# Reshaping a minibinder against a Chloroflexota PPM-type phosphatase domain

The site on this PPM-type phosphatase domain-containing protein from Chloroflexota posed a problem of mixed chemistry. Exposed strand backbone and nonpolar side chains lay among acids and amides, so a binder had to cover greasy surface without stranding polar groups away from water.

Target sequence: MEIVGATDLGQKRQRNEDSFRIIESEDCPSNIDGVLIVADGMGGHAAGDVASQIAVDTFVEEFAGPEIRDSEEILVTMGDVLKRANSLIYEAGRRNEGGSMGTTCTAAVISQGKIHVAHAGDSRGYLQRDQGLRQLTEDHSWVAQLAKEGHITSEQARVHPSRNVITRALGIENELVPDIITEELRAGDKVLLCSDGLHGLVEDGEINEVLDSTSIQEALFTLIQLANDKGGDDNITAVVAAIH

Starting sequence of the 93-residue minibinder: MLRKLDPFLRELAAFRRKHRGQAYSFIYEEKGEQFLTLKVKKPTEEAKREVAEVAERVRRLAEELERRGEIRIVRFELKIGDDEAFFELEIRE

All structures and outcomes here came from computation, and no affinity was measured. Each variant was built on, and compared with, the best design so far, called the template.

## Binder Leu28, Asp29 and Leu31

Under leucine in place of Tyr28, aspartate in place of Glu29 and leucine in place of Lys31, predicted affinity went down. In the template, Tyr28 lay against target Ala6 and Phe221, while Glu29 paired its backbone with target Gly5 and touched target Phe20 and Ile22. The backbone of binder Lys31 hydrogen-bonded to target Glu24. The variant could not be placed reliably, though smaller side chains at 28 and 29 may have covered less surface.

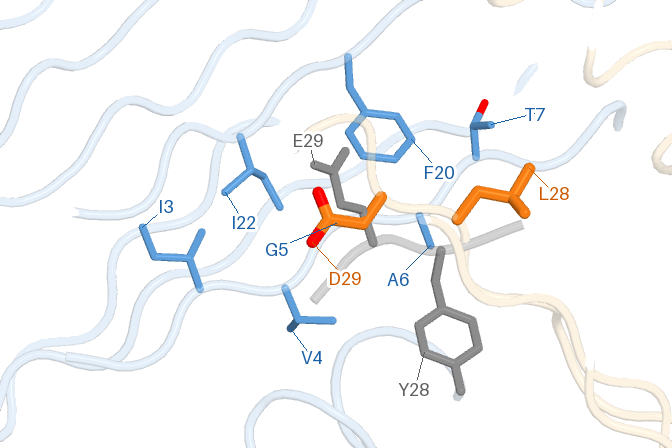
Binder Leu28 and Asp29 overlaid on the earlier pose near target Ala6, Phe20 and Ile22, with old side chains gray, new ones orange and target residues blue. These views use one predicted model apiece and draw its polar contacts as dashes; a bond that most other predictions lack is treated as absent in the text.

## Binder Lys29 and Tyr93

Following lysine in place of Glu29 and tyrosine in place of Glu93, the binder was predicted to bind more weakly. Its pose was uncertain. One substitution reversed the charge beside target Phe20, and the other removed the acid that had formed a salt bridge with target Arg21. Either could have been responsible.

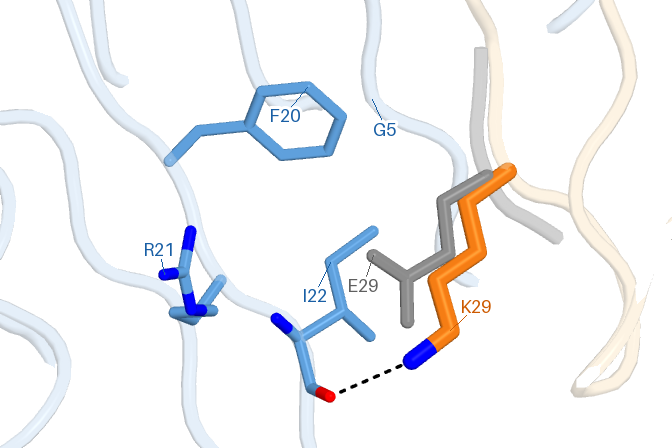
Lysine in place of binder Glu29, near target Phe20, Arg21 and Ile22.

## Binder Ile9, Pro29 and Tyr34

For isoleucine in place of Leu9, proline in place of Glu29 and tyrosine in place of Gln34, the predicted outcome was a loss of affinity. Binder Leu9 had only grazed the target, and Gln34 had no lasting contact. No dependable pose emerged, but proline lacks an amide hydrogen and may have disturbed the strand pairing with target Gly5.

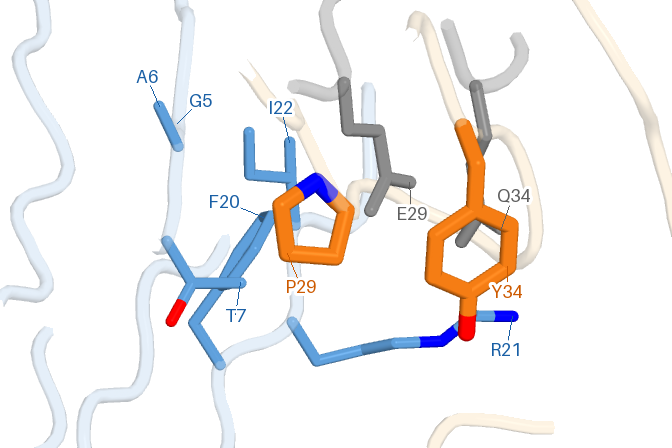
Binder Pro29 and Tyr34 overlaid on the earlier pose, with target Gly5, Phe20 and Ile22.

## Binder Asn16, Asn29 and His32

Under asparagine in place of Arg16, asparagine in place of Glu29 and histidine in place of Gly32, modelled affinity fell. Neutral asparagine could not reproduce the salt bridge from binder Arg16 to target Asp8. Position 29 was also shortened, and a flexible loop glycine near target Glu24 gained a ring. With the pose unresolved, these effects could not be separated.

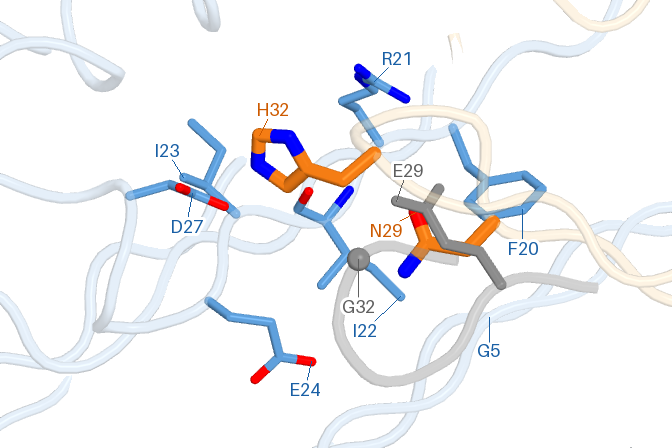
Binder Asn29 and His32 overlaid on the earlier pose, with target Phe20, Ile22 and Glu24.

## Binder Ser29 and Leu93

Following serine in place of Glu29 and leucine in place of Glu93, weaker binding was predicted. The binder found no convincing position. Serine offered little to lay against target Phe20 and Ile22, and leucine had no charge to pair with target Arg21.

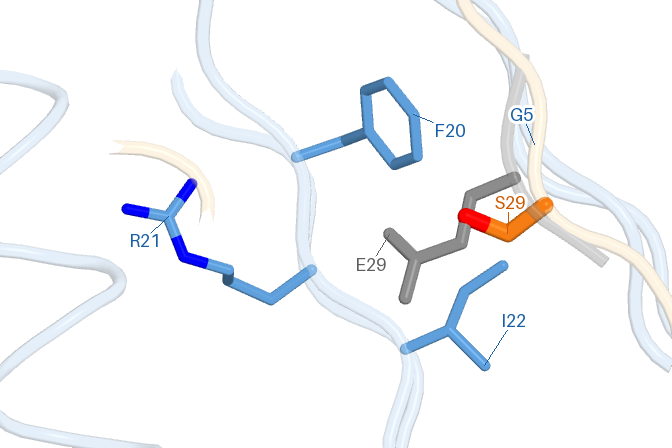
Serine in place of binder Glu29, near target Gly5, Phe20 and Ile22.

## Binder Tyr3, His31 and Tyr32

For tyrosine in place of Arg3, histidine in place of Lys31 and tyrosine in place of Gly32, the prediction was a loss of affinity. Binder Arg3 had hydrogen-bonded to target Ser19 and the backbone of target Asn16. A neutral ring may have suited that polar recess poorly, but the loop beside target Glu24 changed too, and the pose was unreliable.

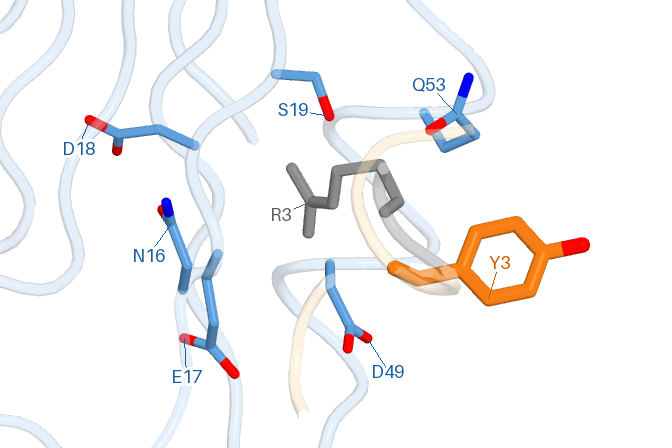
Tyrosine in place of binder Arg3, near target Asn16, Ser19 and Asp49.

## Binder His26 and Lys30

Under histidine in place of Phe26 and lysine in place of Glu30, predicted affinity rose sharply. Binder Phe26 had touched target Phe221 and Ile224, and histidine kept only the first contact. Lys30 preserved the hydrogen bond to target Gln217 and also lay along that residue and target Val4, while binder Glu29 lost touch with target Ile22. Lysine's long carbon chain and polar tip plausibly suited this mixed patch, though neither substitution was tested alone. This variant became the template.

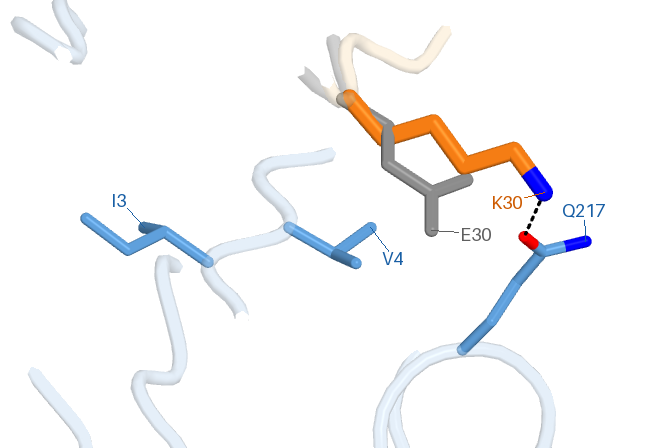
Lysine in place of binder Glu30, near target Ile3, Val4 and Gln217.

## Binder Asp16, Ser24 and Pro29

Following aspartate in place of Arg16, serine in place of Tyr24 and proline in place of Glu29, the binder was expected to bind far more weakly. No trustworthy pose was obtained. Aspartate put an acid where target Asp8 had met a base, serine removed the ring that had rested on target Gln225, and proline again threatened the pairing with target Gly5.

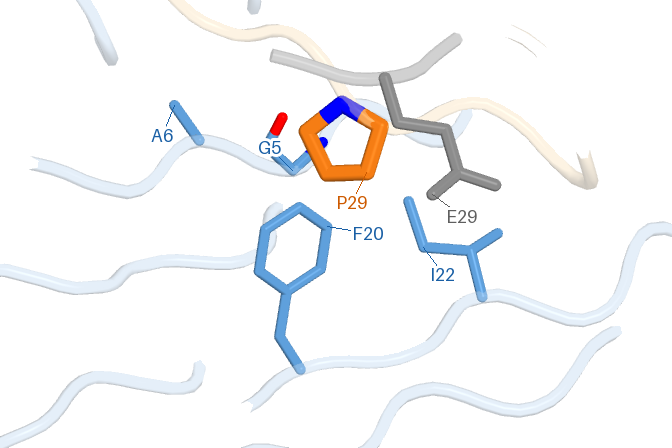
Binder Pro29 overlaid on the earlier pose, near target Gly5, Phe20 and Ile22.

## Binder Lys3, Met27 and Ala78

For lysine in place of Arg3, methionine in place of Ile27 and alanine in place of Leu78, the predicted outcome was a gain of affinity. Binder Lys3 kept the template's hydrogen bonds to the backbone of target Asn16 and Asp18, and traded those to target Ser19 and Gln53 for a salt bridge with target Asp49. Met27 paired with and rested on target Thr7 as isoleucine had, and position 78 stayed off the interface. The salt bridge was a plausible but unproven cause, and all three substitutions were carried forward.

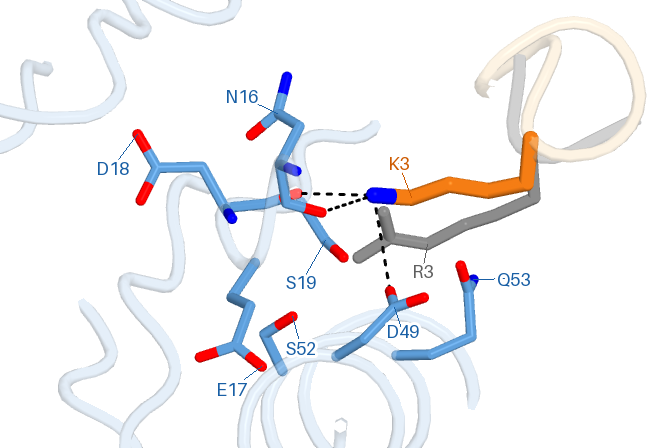
Lysine in place of binder Arg3, among target Asn16, Asp18 and Asp49.

## Binder Arg13, Gln28 and Arg31

Under arginine in place of Ala13, glutamine in place of Tyr28 and arginine in place of Lys31, computed affinity dropped steeply. The pose was indeterminate. Glutamine took away the ring lying on target Ala6 and Phe221, while Arg13 added bulk where alanine had just brushed target Leu9 and Gly10. The substitution at 31 conserved the charge.

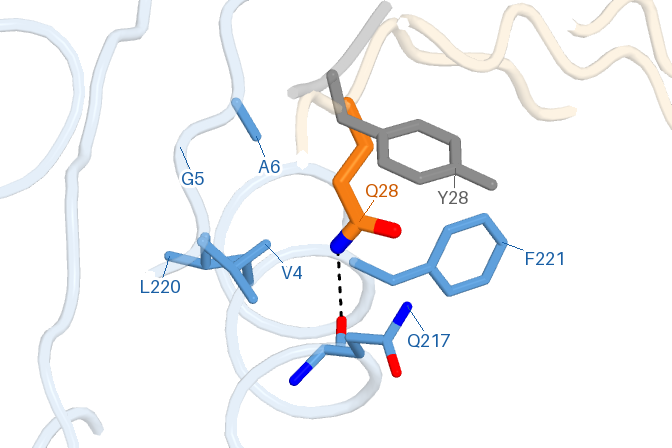
Glutamine in place of binder Tyr28, near target Ala6, Gln217 and Phe221.

## Binder Gln9 and Arg28

Following glutamine in place of Leu9 and arginine in place of Tyr28, much weaker binding was predicted. Binder Leu9 had rested on target Asn16 in this template. The variant had no reliable placement, but a flexible, charged arginine was probably a poor stand-in for a ring against target Ala6 and Phe221.

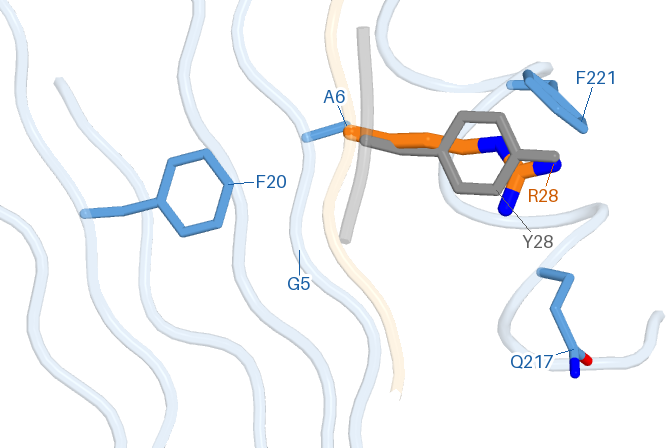
Arginine in place of binder Tyr28, near target Ala6 and Phe221.

## Binder Asn9, Asn10 and Val28

For asparagine in place of Leu9, asparagine in place of Arg10 and valine in place of Tyr28, the prediction was a large loss of affinity. The pose again remained in doubt. Binder Arg10 had reached target Leu9 and Gln14, perhaps too far for asparagine. Valine, though nonpolar and comfortable in a strand, may have been too small to span target Ala6 and Phe221.

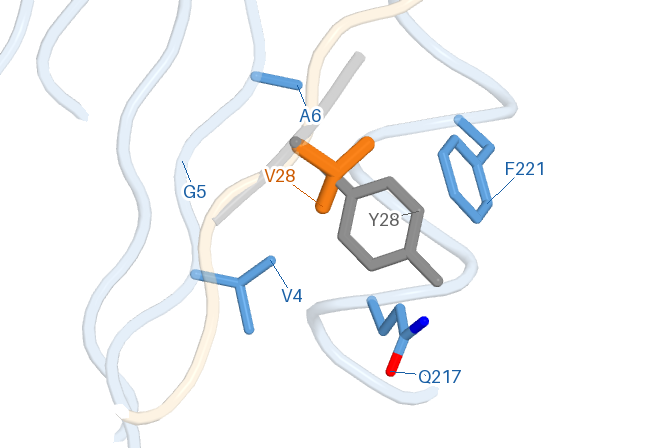
Valine in place of binder Tyr28, near target Ala6, Gln217 and Phe221.

## Binder Leu27 and Arg29

Under leucine in place of Met27 and arginine in place of Glu29, predicted affinity went down substantially. Both residues kept their backbone bonds, to target Thr7 and Gly5 respectively. Arg29 still touched target Phe20 but missed Ile22, which Glu29 had reached again in this template, and the binder shifted. Intact strand pairing was apparently not enough, although the contacts did not explain so large a loss.

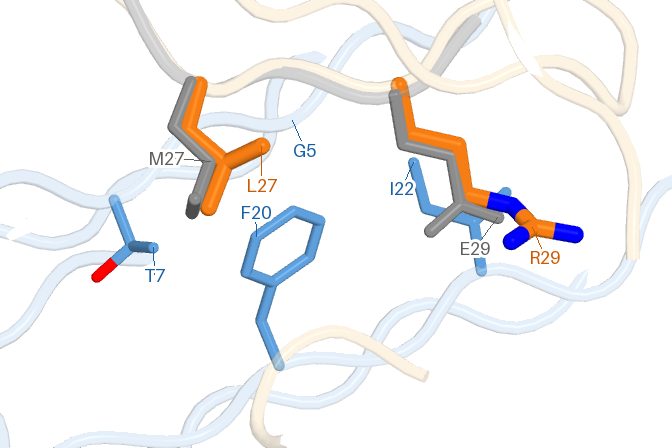
Binder Arg29 and Leu27, with target Gly5, Thr7, Phe20 and Ile22.

## Binder Phe1 and Val26

Following phenylalanine in place of Met1 and valine in place of His26, the binder was modelled as binding far more weakly. Binder Met1 had lain on target Phe20, whereas phenylalanine only skimmed target Gln53. Val26 still met target Phe221. Elsewhere, binder Lys3 touched target Asp49 without a salt bridge, and binder Arg10 no longer lay against target Leu9 and Gln14. These losses probably outweighed a new contact between binder Ala13 and target Leu9.

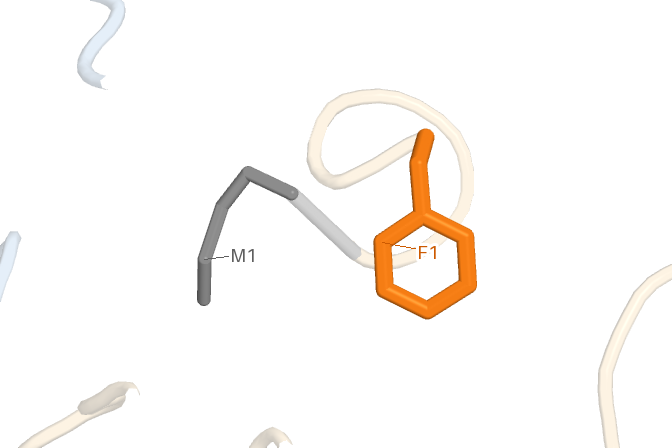
Phenylalanine in place of binder Met1, with the old binder overlaid on the new pose and no target residue near enough to draw.

## Binder Gln2, Ser33 and Tyr61

For glutamine in place of Leu2, serine in place of Glu33 and tyrosine in place of Leu61, the predicted outcome was a gain of affinity. None of these positions held a lasting target contact before or after. Binder Asp6 no longer sat close to target Asp49, which may have eased repulsion, but the gain was otherwise unexplained. This variant became the template.

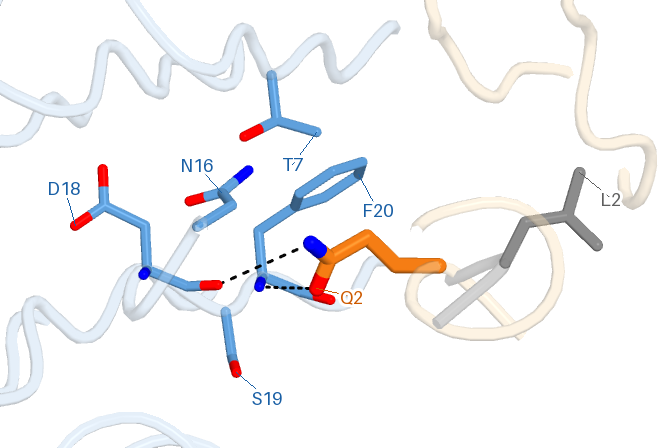
Glutamine in place of binder Leu2, with target Asn16, Asp18 and Phe20.

## Binder Val15 and Ile34

Under valine in place of Phe15 and isoleucine in place of Gln34, predicted affinity held about steady. Neither position engaged the target in either design. Binder Glu29 picked up a contact with target Ile22, while binder Asp6 again approached target Asp49. These changes may have cancelled or mattered little, and the template was retained.

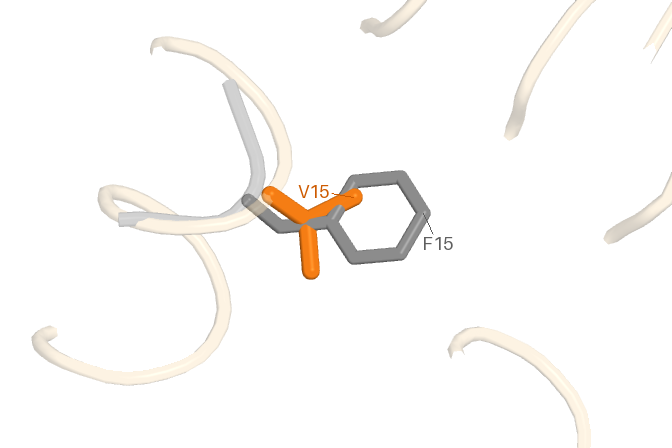
Valine in place of binder Phe15, with no target residue near enough to draw.

## Binder Ser6, Asn8 and Gln9

Following serine in place of Asp6, asparagine in place of Phe8 and glutamine in place of Leu9, the binder was predicted to bind about as strongly as before. Ser6 and Asn8 made no lasting target contact. Where leucine had rested on target Asn16, Gln9 hydrogen-bonded to it and to the backbone of target Thr7. Binder Arg17 gained a bond to the backbone of target Gly10, but binder Arg10 lost its bond to the backbone of target Gln14 and drew near the like-charged target Arg15.

The template was kept. Glutamine's acceptability here suggested that Arg28 had caused the earlier loss when the two were combined.

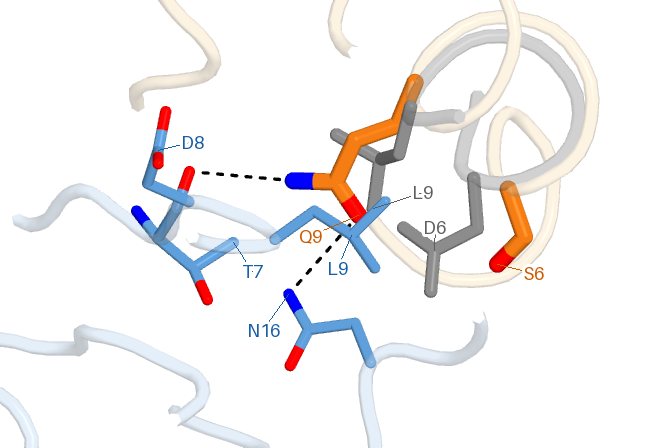
Binder Gln9 and Ser6, with target Thr7, Asp8, Leu9 and Asn16.

## What the predictions favored at this site

The best design carried Gln2, Lys3, His26, Met27, Lys30, Ser33, Tyr61 and Ala78. It had a confidently modelled interface and was predicted to bind far better than the starting design.

Final sequence: MQKKLDPFLRELAAFRRKHRGQAYSHMYEKKGSQFLTLKVKKPTEEAKREVAEVAERVRRYAEELERRGEIRIVRFEAKIGDDEAFFELEIRE

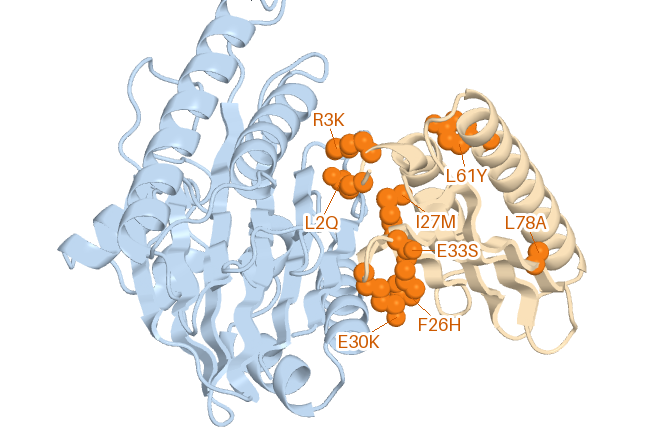
The final complex, with the target pale blue, the binder pale orange and side chains that differ from the start as orange spheres.

The predictions favored a binder strand paired with target Thr7 and Gly5 through positions 27 and 29, with methionine or isoleucine at 27. Binder His26 and Tyr28 set rings against target Phe221, and Glu29 covered target Phe20. Lys30 offered a carbon chain to target Val4 and a hydrogen bond to target Gln217, and the backbone of Lys31 met target Glu24.

On the binder's helix, the predictions favored long, positively charged side chains: Lys3 for target Asp49 and the nearby backbone, Arg10 for target Gln14, and Arg16 for target Asp8. Position 9 accepted leucine or glutamine beside target Asn16.

The predictions weighed most consistently against replacing binder Tyr28 or Glu29, since every such variant fared worse, although each also carried other substitutions. They also suggested avoiding proline in the pairing strand, an acid opposite target Asp8, and aromatic side chains at binder positions 1 and 3, again with no substitution tested alone.